Designing an antibody Fv against a Rieske domain-containing protein

The target was a Rieske domain-containing protein from Agrilactobacillus: MADIPLKMGLEVQNGAQSMAIFKLSDTEVYAIGNICPHRQGPLADGMVTGKAVICPLHSWQISLLNGEPLLENAGKAGVPTYETIIEAGKLYVMVD

The starting Fv, numbered sequentially along its heavy (H:) and light (L:) chains, was: VH: EVQLVESGGGVVQPGGSLRLSCVASGFTFSNSGMNWVRQAPGKGLEWVAFVSYDGDTKYYAESVRGRFTISRDDSKNTVFLQMDSLRPEDTAIYYCAKAQTVLSLSYFFHYLSHWGQGTLVTVSS VL: QSALTQPASVSGSPGQSITISCTGTTSEIGEDTYVSWYQQHPGKAPKAIIFDVFVRVSGISNRFSGSKFGNTASLTISGLQAEDEADYYCAAEIRTGQFLFGGGTKVTVL

The two are predicted to dock like this:
Amino acid sequence: MADIPLKMGLEVQNGAQSMAIFKLSDTEVYAIGNICPHRQGPLADGMVTGKAVICPLHSWQISLLNGEPLLENAGKAGVPTYETIIEAGKLYVMVD
Amino acid sequence: EVQLVESGGGVVQPGGSLRLSCVASGFTFSNSGMNWVRQAPGKGLEWVAFVSYDGDTKYYAESVRGRFTISRDDSKNTVFLQMDSLRPEDTAIYYCAKAQTVLSLSYFFHYLSHWGQGTLVTVSS
Amino acid sequence: QSALTQPASVSGSPGQSITISCTGTTSEIGEDTYVSWYQQHPGKAPKAIIFDVFVRVSGISNRFSGSKFGNTASLTISGLQAEDEADYYCAAEIRTGQFLFGGGTKVTVL
């Protein structure tokens, strides 16, 4: 938990899956697919704004809540989301 | 809703063969490792075999190594257990179980998050 | 492979707490070993209740808790209720993707 900087992404690999983890507070952490749907930009390198991340390549906003594109890109393909559990100060991500 | 449905159980003589199937739904099958776990009548659970999400890694309990083969067909969302050279001690209910992969810090581990209702295999003369 | 050691049975009255032990060798349950717990009612498939020693599966009552000390993992059921009457199994992930189950414990609610 402390190793994840506030409002910045951490990239994690599980086999072929690339994930991005975002810490908004000590109790609010999100895990989504790392590959932006547009041009495969790494969302872990994107800027967090509210409960969304801005893709670093073409500035698509992706919701951290449900992985869906926002604003002018609403309704287009999004990224998967992963359940997170914080227990006894440890973060668990359900990566399937 | 995750569902796992086993089939292929039955009665077979010692030395015989059976092939079990487990059809999965309600999750992305190609992202998950799959397991077989058995339970002899009146006894406890015994892990039998594992196949990784991509099918490249397979593990077996020592009691079945060389006799059982686990495999998967992702186009049919199905995991199989080919059981050869069956013995009376292989008599059990065979459960299919989905492995949940969990990330903790920089390590991955598993637990068996969802189970089918099982299929009975009886090996008897 | 030998099963992890669990008591064959444990009983308690409604409202009491009970604890089920699960013991292995150091190579079976050590400091870094992931342990999970499964509940099985008669005639039913097992159901995961706890993973990584103490983390409850989503939807599992906080009456279920887990701990580990040395080579022994423990499952505690507080506020015992009739529906807790079942068989309980621990499992250790002794190598990646490979599990060793305990022998099982029948819980009886008196």

Every structure and binding effect described here was computed, and none was measured.

1. The call for H:Y53H was that predicted binding stayed flat. H:Tyr53, in CDR-H2, had only grazed the target's Gly15 and Ala16 (target residues carry no prefix), and the smaller histidine made no lasting contact. There was apparently little to lose here, and the starting sequence remained the working design.

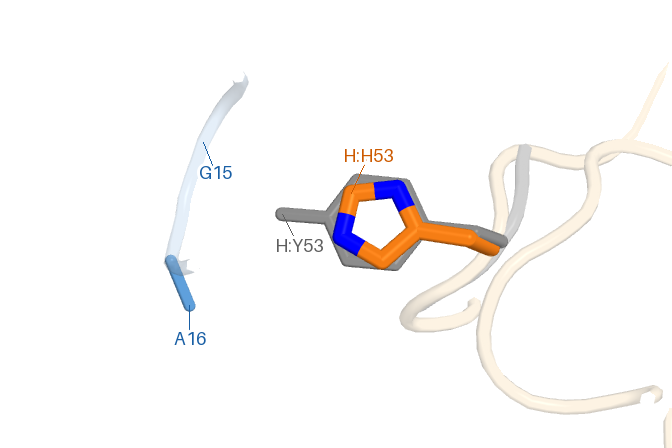
H:Y53H near Gly15 and Ala16, with the old side chain in gray, the new one in orange and target residues in blue. Only one of the repeated predictions is pictured each time, with dashes for its possible hydrogen bonds; the description keeps to bonds found in a majority of the models.

2. H:L103W yielded a binder predicted to grip the target more firmly, and it became the working design. In CDR-H3, H:Leu103 had rested against Val12 and Val93 and formed a backbone-to-backbone hydrogen bond with Val93. Tryptophan kept all of that and also reached Leu10 and Ile21, while neighboring H:Ser104 gained a hydrogen bond to the Leu91 backbone. The broad indole ring probably covered these nonpolar strand residues more fully than leucine could.

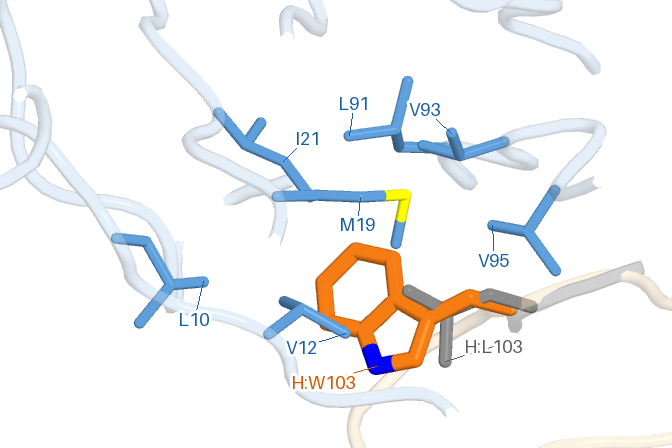
H:L103W among Leu10, Val12, Ile21 and Val93.

3. The computed guess was that H:S104L left binding unchanged. Serine had supplied the hydrogen bond to the Leu91 backbone and leaned on Tyr92. Leucine, which has no hydroxyl, gave up the bond but lay against both Lys90 and Tyr92. The extra packing may have offset the lost polar contact. The working design kept serine.

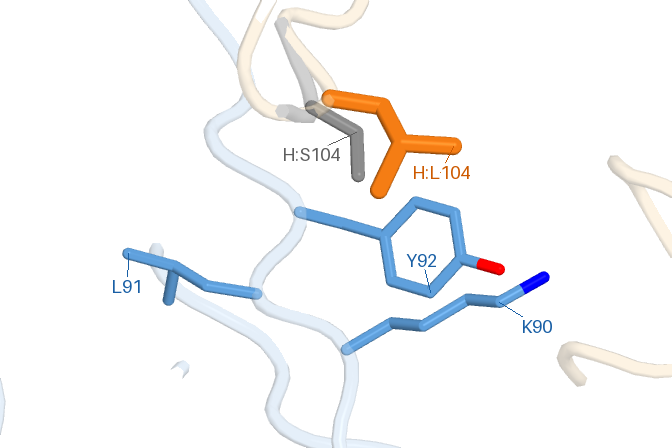
H:S104L beside Lys90, Leu91 and Tyr92.

4. For H:L105I, the predicted binding outlook was neutral. H:Leu105, further along CDR-H3, had just brushed Met1 and Lys90, whereas isoleucine settled against Asp3 and Ile4. Moving a nonpolar contact around near the target's N-terminus brought no evident benefit, and the swap was dropped.

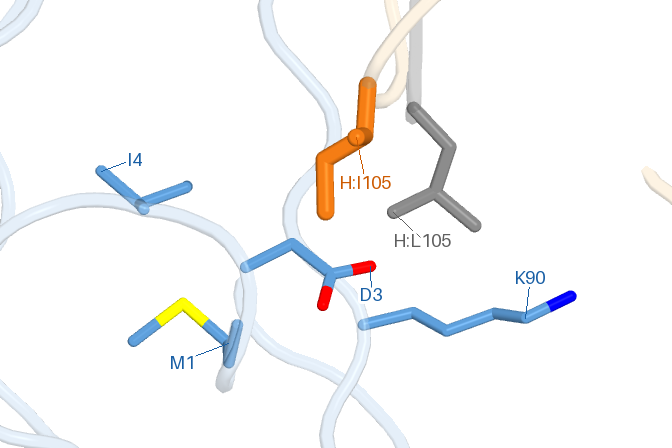
H:L105I with Met1, Asp3, Ile4 and Lys90.

5. Here L:F54K kept modelled binding steady. The phenylalanine, in CDR-L2, had covered Glu87 and Ala88, while lysine only skimmed Ala88. A positive charge near a glutamate might have looked promising, but no salt bridge formed. Losing the ring's contacts seemed to cost little, and phenylalanine stayed.

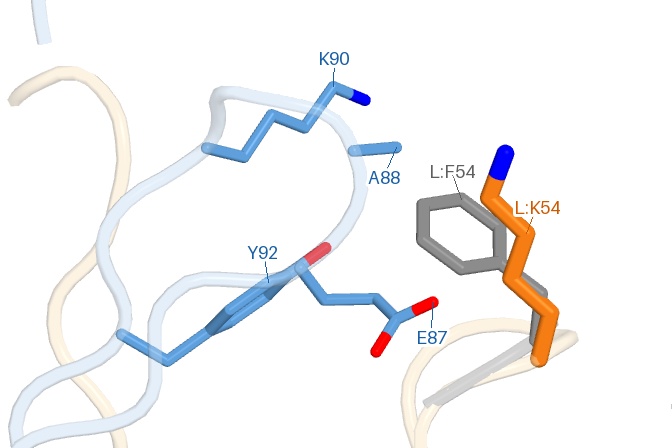
L:F54K near Glu87 and Ala88.

6. The prediction for H:S32A came back flat. This CDR-H1 serine had been at the very edge of Asp96, the target's last residue, and alanine was just as marginal. The hydroxyl appeared to contribute little to the interface. The working design did not change.

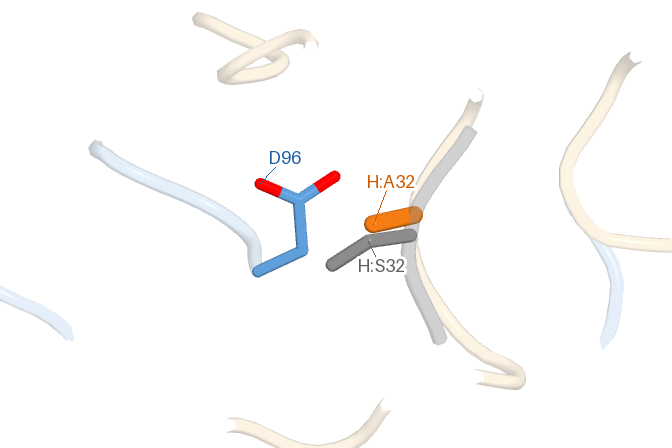
H:S32A next to Asp96.

7. H:A99L gave a binder expected to hold the target about as firmly as the working design did. Alanine and the larger leucine both made only glancing contact with Asp96 from the base of CDR-H3. Elsewhere, L:Ser58 picked up a hydrogen bond to Glu83, with no clear payoff. Alanine was retained.

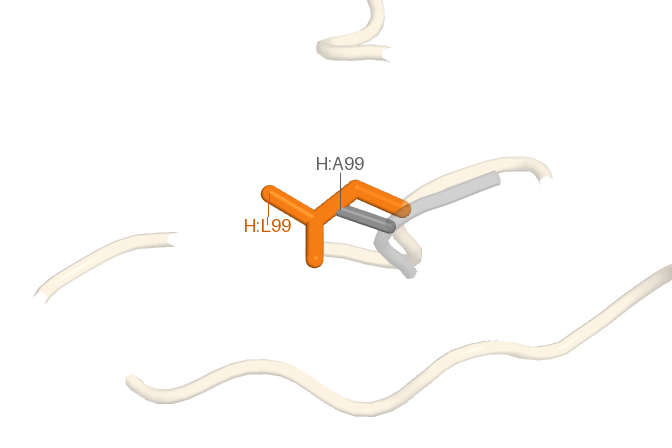
H:A99L, with no target residue close enough to be drawn.

8. The computed verdict was that H:T101W weakened binding. H:Thr101, in CDR-H3, had paired its backbone with that of Val95 and nestled against the same residue. Tryptophan preserved the hydrogen bond but lost the close packing, and a new contact between L:Val55 and Ile85 did not make up for it. The site may have suited a compact, branched side chain better than a large ring, and threonine stayed.

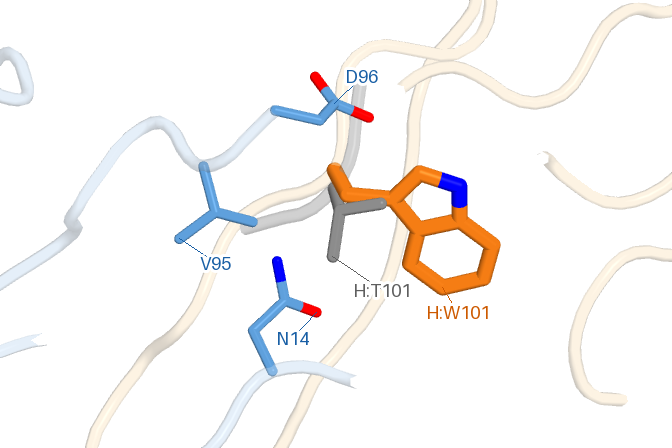
H:T101W with Asn14, Val95 and Asp96.

9. The modelled outlook for L:D52I was negative. L:Asp52, in CDR-L2, had both touched Tyr92 and hydrogen-bonded to it, but isoleucine could only touch it. Nearby, L:Phe51 and L:Val55 lost contact with Tyr92, and L:Phe54 came away from Ala88. The aspartate's hydrogen bond probably helped seat this whole stretch of the light chain, and the swap was discarded.

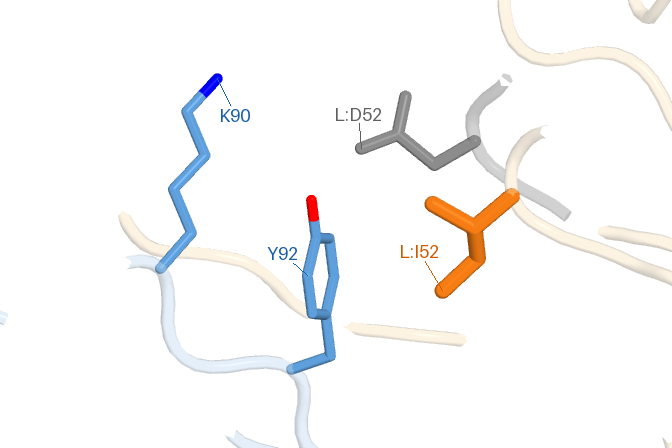
L:D52I beside Lys90 and Tyr92.

10. Here H:T101F lowered predicted binding. Phenylalanine kept both of threonine's contacts with Val95 and added a backbone hydrogen bond to Asp96, while H:Asn31 gained a hydrogen bond to Gln17. Those contacts did not explain the decline. Still, two aromatic residues had now fared worse at this position, which suggested that threonine's small size or its hydroxyl mattered. It remained in place.

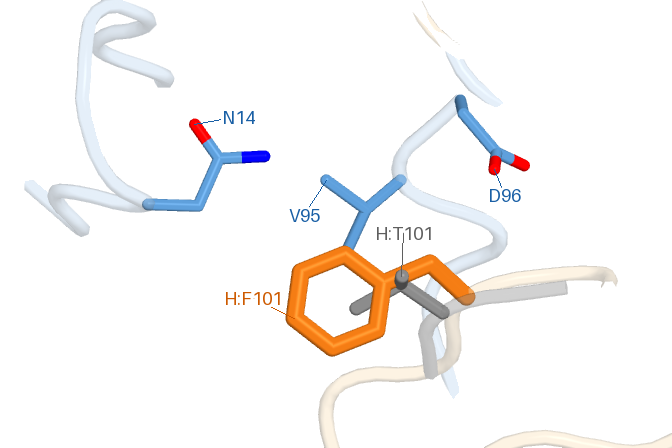
H:T101F with Asn14, Val95 and Asp96.

11. The call for H:L105D was that predicted binding went up, and this variant became the working design. Where leucine had hardly reached Met1 and Lys90, aspartate formed a salt bridge with Lys90. H:Trp103 also extended its contacts to Ile4. A polar side chain plausibly suited this spot beside a lysine better than leucine or isoleucine had, though the charge pair was not necessarily the cause.

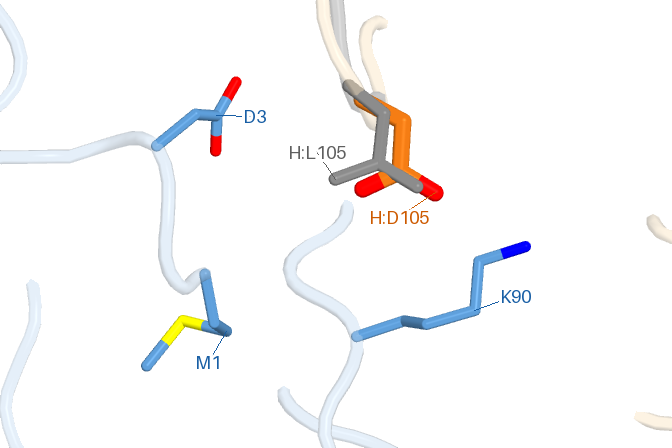
H:L105D with Met1, Asp3 and Lys90.

12. H:D105N produced a binder predicted to grip just about as firmly as the working design. Asparagine, similar in shape but uncharged, lost the salt bridge and only grazed Asp3 and Leu91, and H:Trp103 slipped off Ile4. Neither contact therefore seemed essential, and the earlier gain may have come mostly from replacing a greasy side chain with a small polar one. Aspartate was kept.

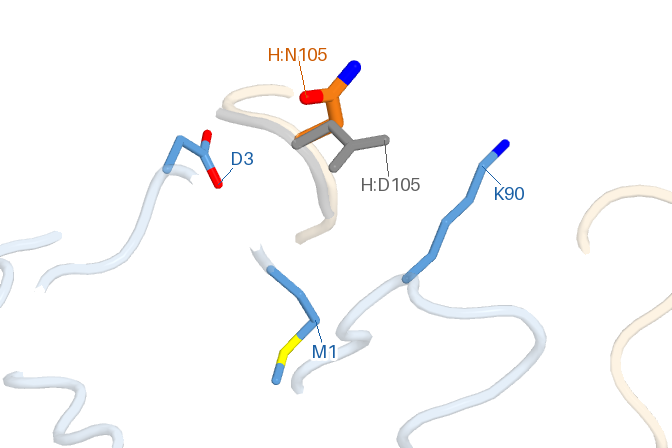
H:D105N near Met1, Asp3 and Lys90.

13. By the computed estimate, L:F54V left binding unchanged. Valine gave up the ring's packing on Glu87 and Ala88, keeping only a faint touch on Glu87, and H:Trp103 again lost Ile4. Together with the lysine variant, this pointed to a tolerant position. The working design kept phenylalanine.

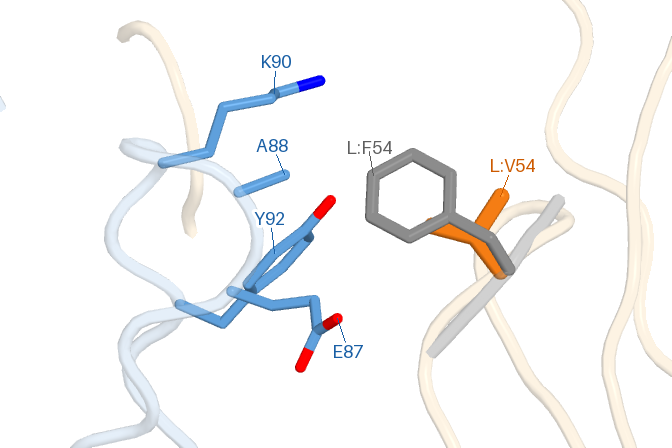
L:F54V near Glu87 and Ala88.

14. For L:V55H, the predicted outlook was negative. L:Val55, in CDR-L2, had sat against Glu87 and Tyr92. Histidine kept both, reached Ile85 and hydrogen-bonded to Glu87, although L:Phe54 lost Ala88. The contacts offered no clear explanation, since that same loss had been tolerated before. A larger, polar ring may simply have fitted less comfortably, and valine stayed.

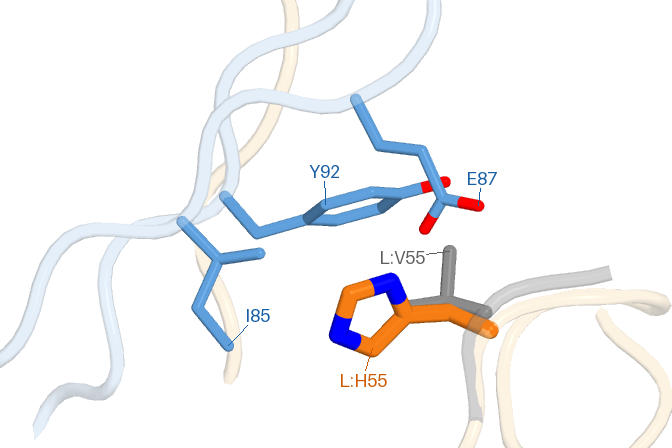
L:V55H among Ile85, Glu87 and Tyr92.

15. Here H:V102M held modelled binding level. This CDR-H3 valine had spanned Tyr92 and Met94, whereas methionine touched only Met94. L:Phe51 lost its own contact with Met94, and H:Gln100 gained a hydrogen bond to the Asp96 backbone. Either nonpolar side chain seemed adequate, and the swap was not carried forward.

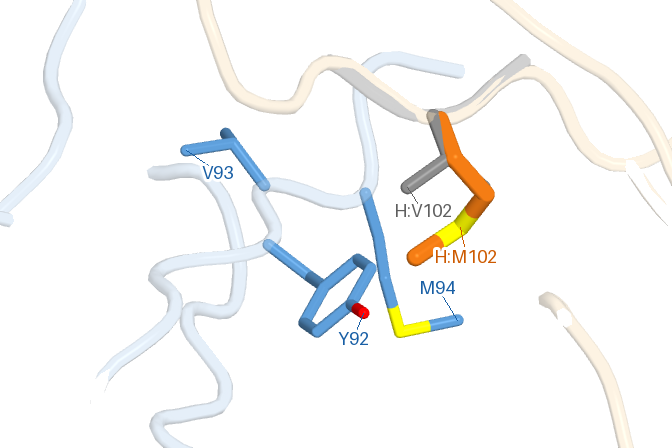
H:V102M with Tyr92, Val93 and Met94.

16. The call for H:W103L was that predicted binding fell sharply. Going back to leucine preserved the contacts with Val12 and Val93, including the backbone bond, but gave up Ile4, Leu10 and Ile21. H:Ser104 also lost its bond to Leu91, H:Tyr53 left Gly15, and H:Phe108 left Val12. Tryptophan thus appeared both to fill the hydrophobic patch and to steady the contacts around it, and it was retained.

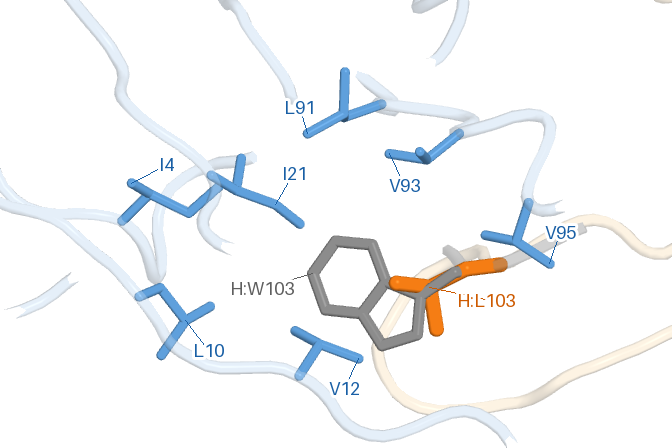
H:W103L among Ile4, Leu10, Val12, Ile21 and Val93.

17. H:Q100V yielded a binder expected to hold on about as well as the working design. In CDR-H3, glutamine had lain against Met94 and hydrogen-bonded to the Val95 backbone. Valine kept only the Met94 contact, while H:Tyr53 lost Gly15 and H:Trp103 lost Ile4. The glutamine's hydrogen bond looked dispensable, but with nothing gained, the swap was dropped.

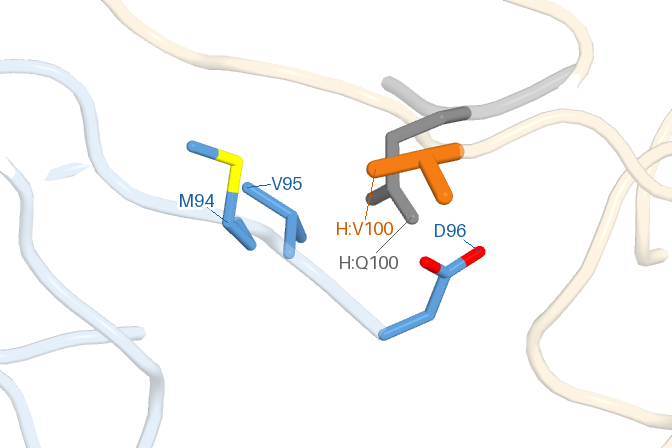
H:Q100V with Met94, Val95 and Asp96.

The best design overall carried H:L103W and H:L105D. It was predicted to bind far better than the starting Fv, with moderate confidence in its modelled interface. Its sequence was: VH: EVQLVESGGGVVQPGGSLRLSCVASGFTFSNSGMNWVRQAPGKGLEWVAFVSYDGDTKYYAESVRGRFTISRDDSKNTVFLQMDSLRPEDTAIYYCAKAQTVWSDSYFFHYLSHWGQGTLVTVSS VL: QSALTQPASVSGSPGQSITISCTGTTSEIGEDTYVSWYQQHPGKAPKAIIFDVFVRVSGISNRFSGSKFGNTASLTISGLQAEDEADYYCAAEIRTGQFLFGGGTKVTVL

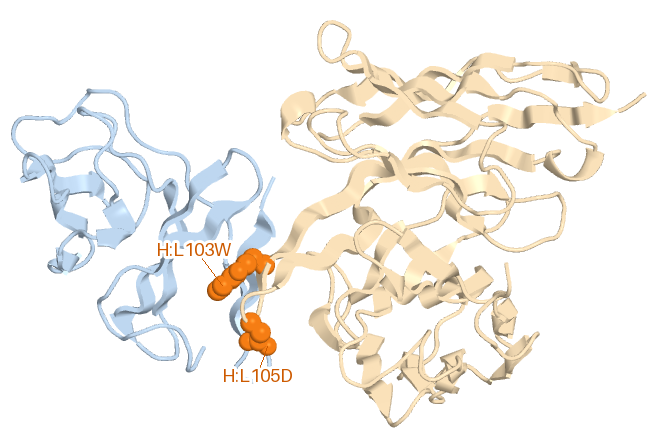
The final complex, with the target in pale blue, the binder in pale orange and the side chains that differ from the start as orange spheres.

Against this target, the predictions favored a CDR-H3 that paired its backbone with Val93 and Val95, through H:Trp103 and H:Thr101. The clearest preference was for a large aromatic side chain at H:103, covering Leu10, Val12, Ile21 and Val93. Beside Lys90, H:105 did best with a small polar residue, charged or not. Tyr92 and Met94 formed the other center of the interface, met by nonpolar residues such as H:Val102, L:Phe51 and L:Val55, and by a hydrogen bond from L:Asp52 to Tyr92.

The predictions argued against shrinking H:Trp103 to leucine, putting bulky aromatics at H:101, replacing L:Asp52 with a hydrophobe, or placing histidine at L:55. Positions H:32, H:53, H:99, H:100, H:102, H:104 and L:54 tolerated the swaps tried without benefiting from them. Extra contacts alone were a poor guide: what the predictions favored was bulk over the hydrophobic patch, with compact or polar side chains at the sensitive positions around it.